Scientist: The target is an SCP2 domain-containing protein: MSSLEKLVKAKSILEKELSIQVKNLNFEPKLARIHIILRDNIQIFVRYNNYEEYSYNIIFSKKELDRCRFDNYDDKWEVESKTHHFHPRSEQEGFSSLMIGDPEIDIPNLCKLIKSGALLNKEYRFKIK

The starting minibinder is: RLEEVLAALDEQERAQAFDIMAKNGGPANFLAALEGSKNAKKLSYDDQVTIGFLRKRVRQVLQ

All structures and binding changes here are computed predictions, not measurements.

What happens with phenylalanine in place of the binder's Gln16 and methionine in place of Phe53?

Colleague: Predicted binding is essentially unchanged, so neither is kept. In helix 2, Phe16 trades a hydrogen bond to target Leu31's backbone for packing against Ala32. In helix 4, Met53 still meets target Glu53, Tyr54 and Tyr73 but loses Ser55.

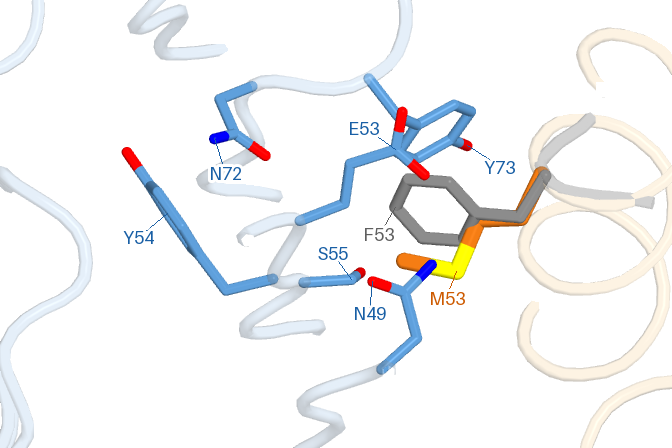
Methionine (orange) in place of Phe53 (gray), with target residues including Glu53, Tyr54 and Tyr73 in blue. Here and below, any dashes link polar atoms that lie close in one sampled model; the description keeps to bonds found in a majority of the models.

Scientist: And that same methionine with glutamate in place of Asp19?

Colleague: Predicted affinity increases, and this becomes the working design. Asp19 rested against target Leu31, whereas the longer Glu19 forms a salt bridge with target Arg33. That plausibly helps, though neither mutation is tested alone.

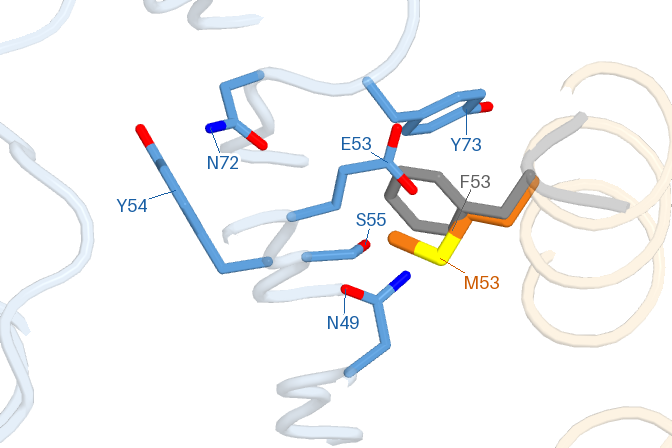
Methionine in place of Phe53, near target Glu53, Tyr54, Ser55 and Tyr73.

Scientist: What about serine in place of Tyr45 and glutamate in place of Gln48, in helix 4?

Colleague: A predicted gain, and both carry forward. The small serine gives up target Leu65 and Arg67, stays against Ile59 and hydrogen-bonds to Asn57, previously held by the binder's backbone. Residue 48 only grazes target Tyr73 either way. Their contributions can't be separated.

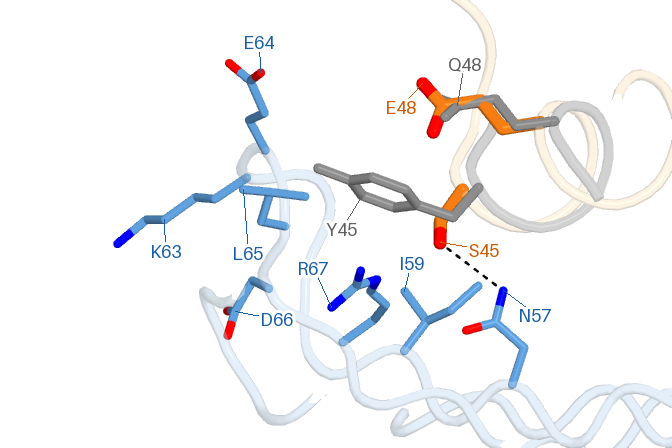
Serine in place of Tyr45 and glutamate in place of Gln48, with target Asn57, Ile59 and Leu65.

Scientist: Aspartate in place of Ala15?

Colleague: It ranks about the same and isn't kept. Both side chains merely brush target Lys30 and Leu31.

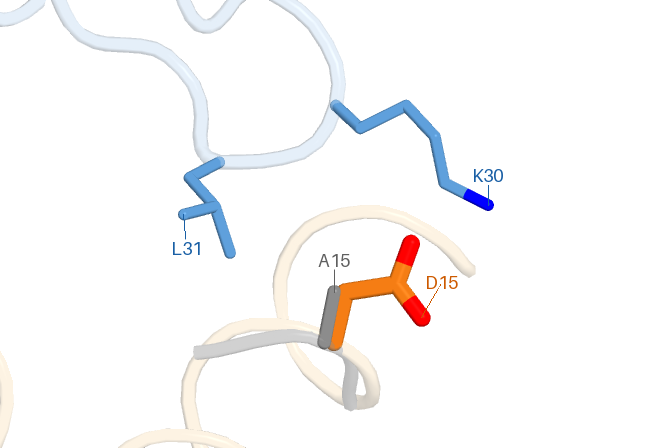
Aspartate in place of Ala15, beside target Lys30 and Leu31.

Scientist: Tryptophan in place of Ala15, with glutamate in place of Thr50?

Colleague: Predicted binding is reduced. Trp15 lies against target Lys30, and Glu50 turns a hydrogen bond with target Arg47 into a salt bridge. These seemingly favorable contacts don't explain the loss.

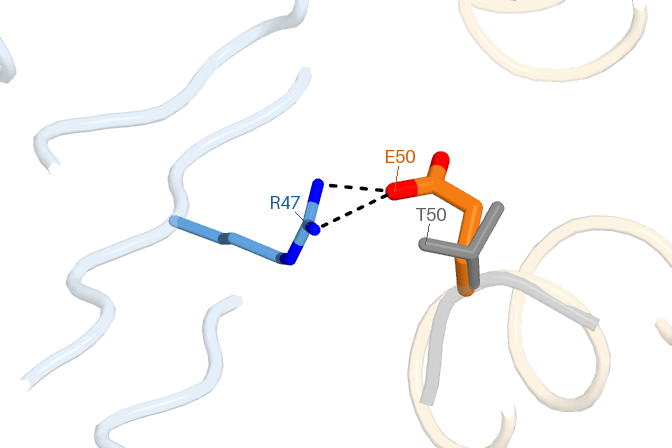
Glutamate in place of Thr50, beside target Arg47.

Scientist: Suppose that Trp15 comes with tryptophan in place of Arg57?

Colleague: The mutant ranks far worse. Arg57 lay against target Tyr51 and paired with Glu53, while Trp57 finds no lasting partner. Trp15 again meets target Lys30, so the missing arginine is the likelier cause.

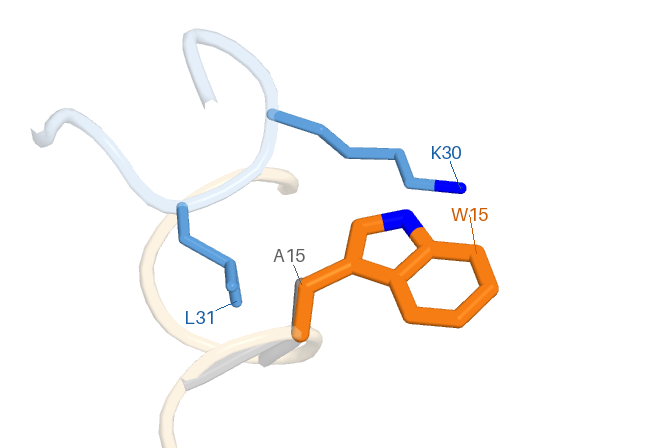
Tryptophan in place of Ala15, beside target Lys30 and Leu31.

Scientist: How about glutamate in place of Gly52 and isoleucine in place of Arg57?

Colleague: Predicted affinity decreases sharply. Glu52 gains packing and a hydrogen bond with target Tyr73, but uncharged Ile57 cannot pair with target Glu53 and hardly reaches Tyr51, which probably outweighs that.

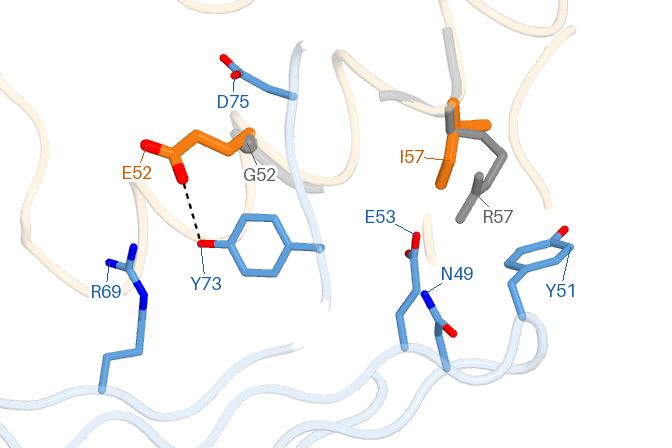
Isoleucine in place of Arg57 and glutamate in place of Gly52, with target Tyr51, Glu53 and Tyr73.

Scientist: Aspartate in place of Glu19, and histidine in place of Asp46?

Colleague: That is predicted to diminish binding. Asp19 still pairs with target Arg33, but His46 offers only hydrogen bonds where Asp46 made salt bridges to target Arg33 and Arg47. This positive patch seems to prefer an acid.

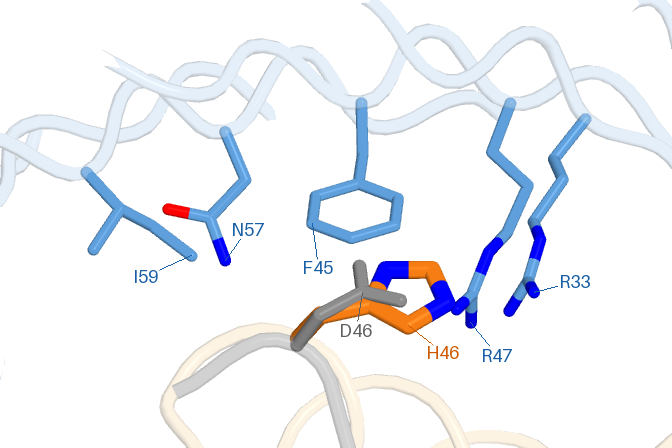
Histidine in place of Asp46, near target Arg33, Phe45 and Arg47.

Scientist: Valine in place of Asp46, with leucine in place of Arg57?

Colleague: A large predicted loss. Both mutations remove charges that formed salt bridges, but the mutant can't be placed reliably on the target, so its contacts are unknown.

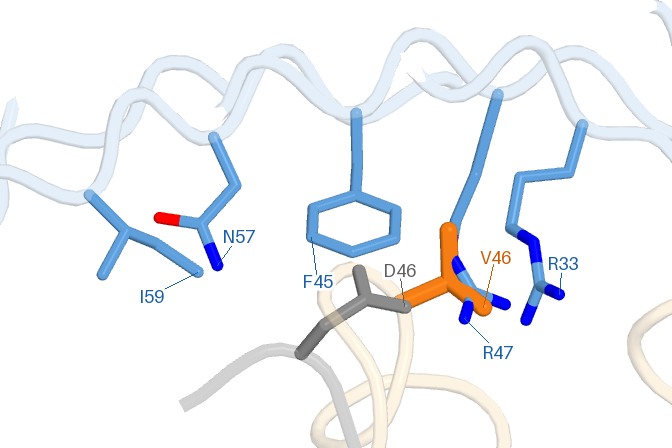
Valine in place of Asp46, overlaid on the working design's pose near target Arg33, Phe45 and Arg47.

Scientist: And glutamate in place of Asp46?

Colleague: Predicted binding is improved, and Glu46 joins the working design. It gives up the salt bridge to target Arg33, keeps Phe45 and the Arg47 bridge, and adds a hydrogen bond to Asn57 and a backbone one to Arg47. The extra reach apparently suits these target strands.

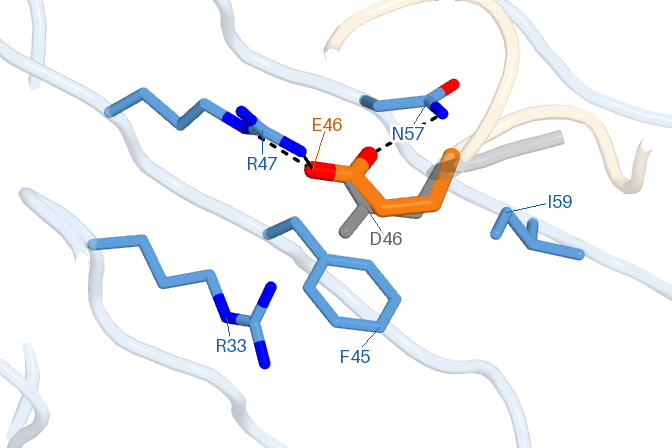
Glutamate in place of Asp46, near target Arg33, Phe45, Arg47 and Asn57.

Scientist: Lysine in place of Glu46?

Colleague: That ranks far worse. Lysine still touches target Phe45 but loses the Arg47 salt bridge and Asn57 hydrogen bond, and brings positive charge close to Arg33. As a lone mutation, it strongly suggests that charge matters here.

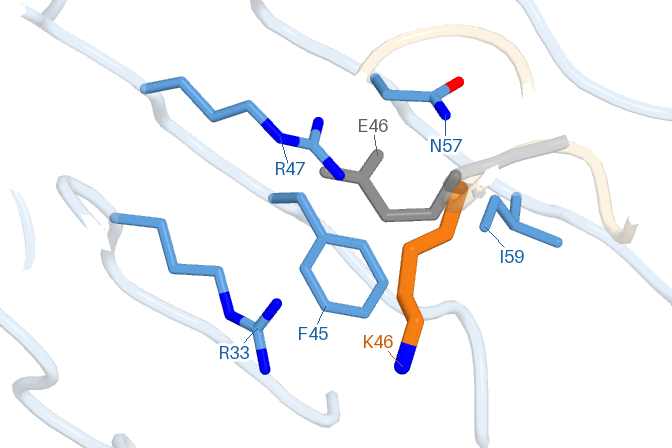
Lysine in place of Glu46, near target Arg33, Phe45 and Arg47.

Scientist: What of phenylalanine in place of Gln12 and valine in place of Met53?

Colleague: Predicted affinity decreases. Phe12 packs against target Ser3, Lys30 and Ala32 without glutamine's hydrogen bonds to Ser3 and the Pro29 backbone. The shorter Val53 retains target Tyr73 but loses Glu53 and Tyr54. Either could be responsible.

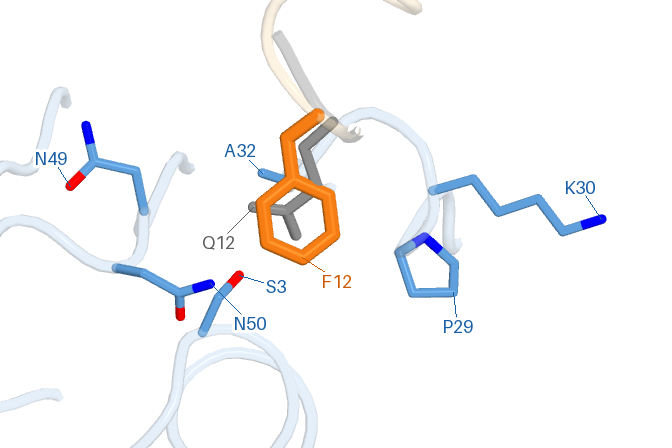
Phenylalanine in place of Gln12, near target Ser3, Pro29, Lys30 and Ala32.

Scientist: Aspartate in place of Glu19, with arginine in place of Met53?

Colleague: Predicted binding is greatly reduced. Arg53 gains a salt bridge to target Glu53 but leaves Tyr54. Asp19 keeps its bridge to target Arg33, though binder Lys23 now sits near that arginine. Repulsion and poorer packing may both contribute.

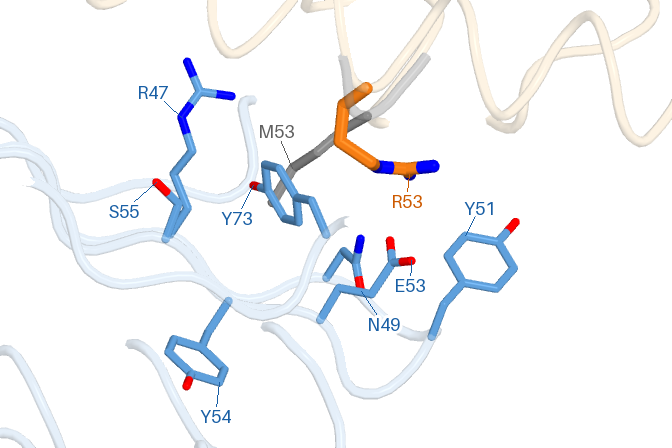
Arginine in place of Met53, near target Glu53, Tyr54 and Tyr73.

Scientist: Phenylalanine in place of Ala15, and tyrosine in place of Gln16?

Colleague: Predicted affinity holds about level, so the working design stays. Phe15 meets target Lys30, while Tyr16 preserves the contacts with target Leu31 and adds Arg33 and Arg47. Hydrogen bonds lost at binder Gln12 and Glu46 may offset this.

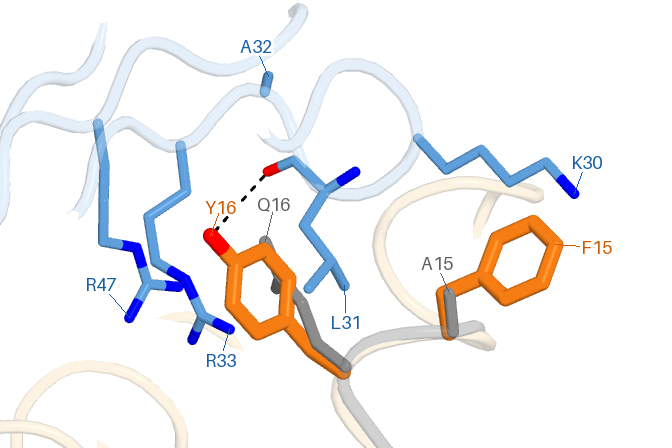
Tyrosine in place of Gln16 and phenylalanine in place of Ala15, with target Lys30, Leu31, Arg33 and Arg47.

Scientist: Leucine in place of Val49, plus valine in place of Gly52?

Colleague: The pair ranks worse. Both touch target Tyr73, and residue 49 exchanges target Arg47 for Arg69. Binder Met53 also loses target Tyr54, so the added bulk may disturb neighboring packing.

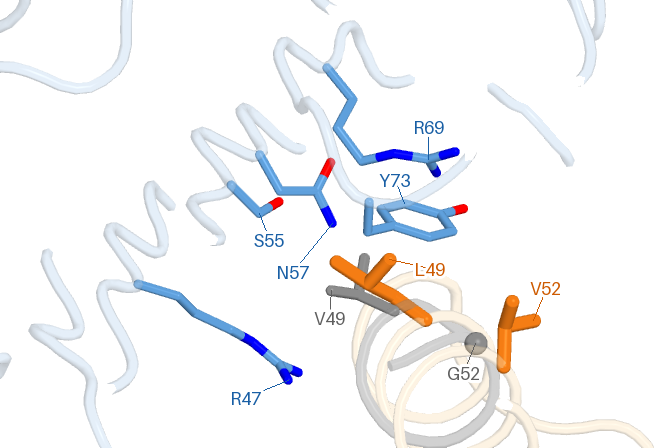
Leucine in place of Val49 and valine in place of Gly52, with target Arg47, Arg69 and Tyr73.

Scientist: How do phenylalanine in place of Ser45 and tryptophan in place of Arg57 fare?

Colleague: They bring a large predicted loss, and the binder shifts position. Phe45 spreads over target Ile59, Glu64, Leu65 and Arg67 but drops the Asn57 hydrogen bond. Trp57 touches target Tyr51 without the Glu53 salt bridge. Packing seems a poor substitute for these polar contacts.

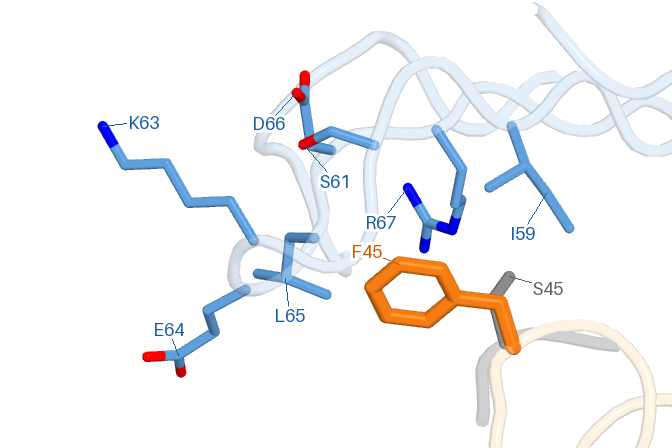
Phenylalanine in place of Ser45, near target Ile59, Glu64, Leu65 and Arg67.

Scientist: Methionine in place of Gln12, with tyrosine in place of Glu13?

Colleague: Predicted affinity decreases steeply. Met12 touches target Ala32 and Asn49 but loses glutamine's hydrogen bonds. Glu13 only skimmed target Tyr51, whereas Tyr13 lies against it and bonds to target Asn49, apparently without compensating.

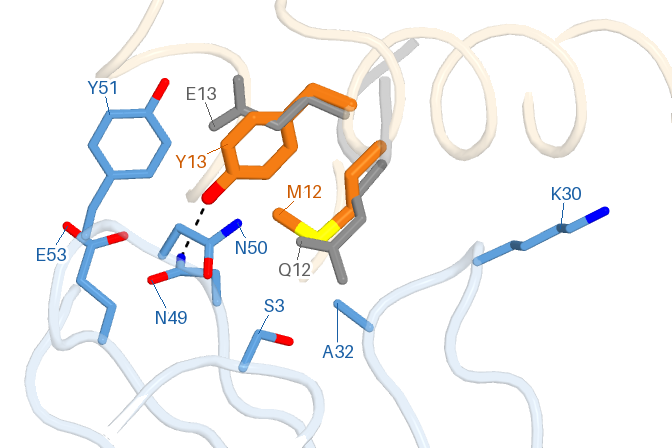
Methionine in place of Gln12 and tyrosine in place of Glu13, with target Ser3, Ala32, Asn49 and Tyr51.

Scientist: And that tyrosine with alanine in place of Asp10?

Colleague: This too ranks far worse. Tyr13 makes the same contacts, while Ala10, in a binder loop, loses the hydrogen bond to target Tyr51. That may matter, but both mutants share Tyr13, which could itself be harmful.

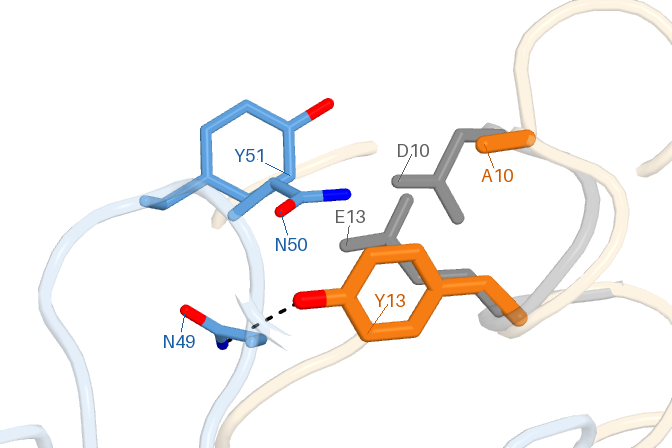
Tyrosine in place of Glu13 and alanine in place of Asp10, with target Asn49, Asn50 and Tyr51.

Scientist: Tryptophan in place of Thr50, with asparagine in place of Arg57?

Colleague: They are predicted to diminish binding greatly. Trp50 leans on target Arg47 without threonine's hydrogen bond. Asn57 loses target Tyr51 and holds Glu53 by only a hydrogen bond, again suggesting that arginine's length and charge matter.

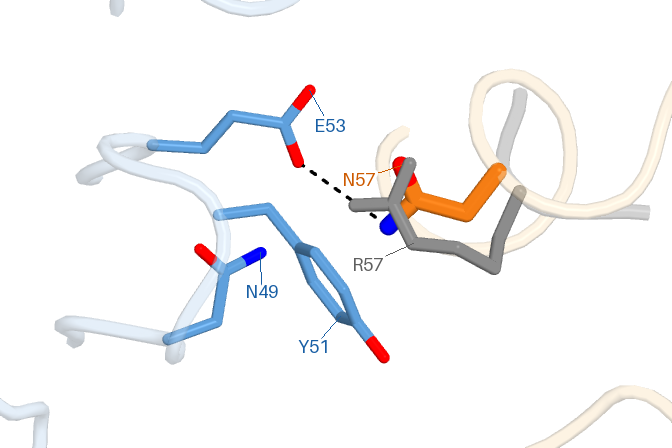
Asparagine in place of Arg57, near target Asn49, Tyr51 and Glu53.

Scientist: Which design is best overall?

Colleague: The working design carrying Glu19, Ser45, Glu46, Glu48 and Met53, which ranks far better than the start and has a confidently predicted interface: RLEEVLAALDEQERAQAFEIMAKNGGPANFLAALEGSKNAKKLSSEDEVTIGMLRKRVRQVLQ

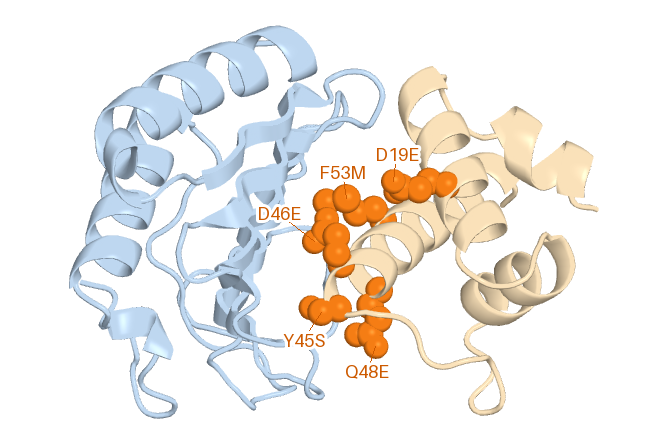
The final complex, with the target pale blue, the binder pale orange and side chains that differ from the start as orange spheres.

Scientist: So what does this target want from a binder?

Colleague: The predictions favor matched charges at the right reach. The clearest case is binder Glu46 facing target Arg47 and Asn57, where aspartate ranks lower and lysine far lower. Glu19 complements target Arg33, and Arg57 engages target Glu53 and Tyr51. Every mutant lacking Arg57 ranks far worse, although each carries a second mutation.

Around these, the predictions favor hydrogen-bonding side chains at binder Asp10, Gln12, Ser45 and Thr50, and moderate hydrophobic ones at Val49 and Met53 against target Tyr73. Binder positions 15 and 16 appear more tolerant. They argue against positive charge at 46 and, less certainly, against arginine at 53, tyrosine at 13, extra bulk at 49 and 52, and trading salt bridges for packing.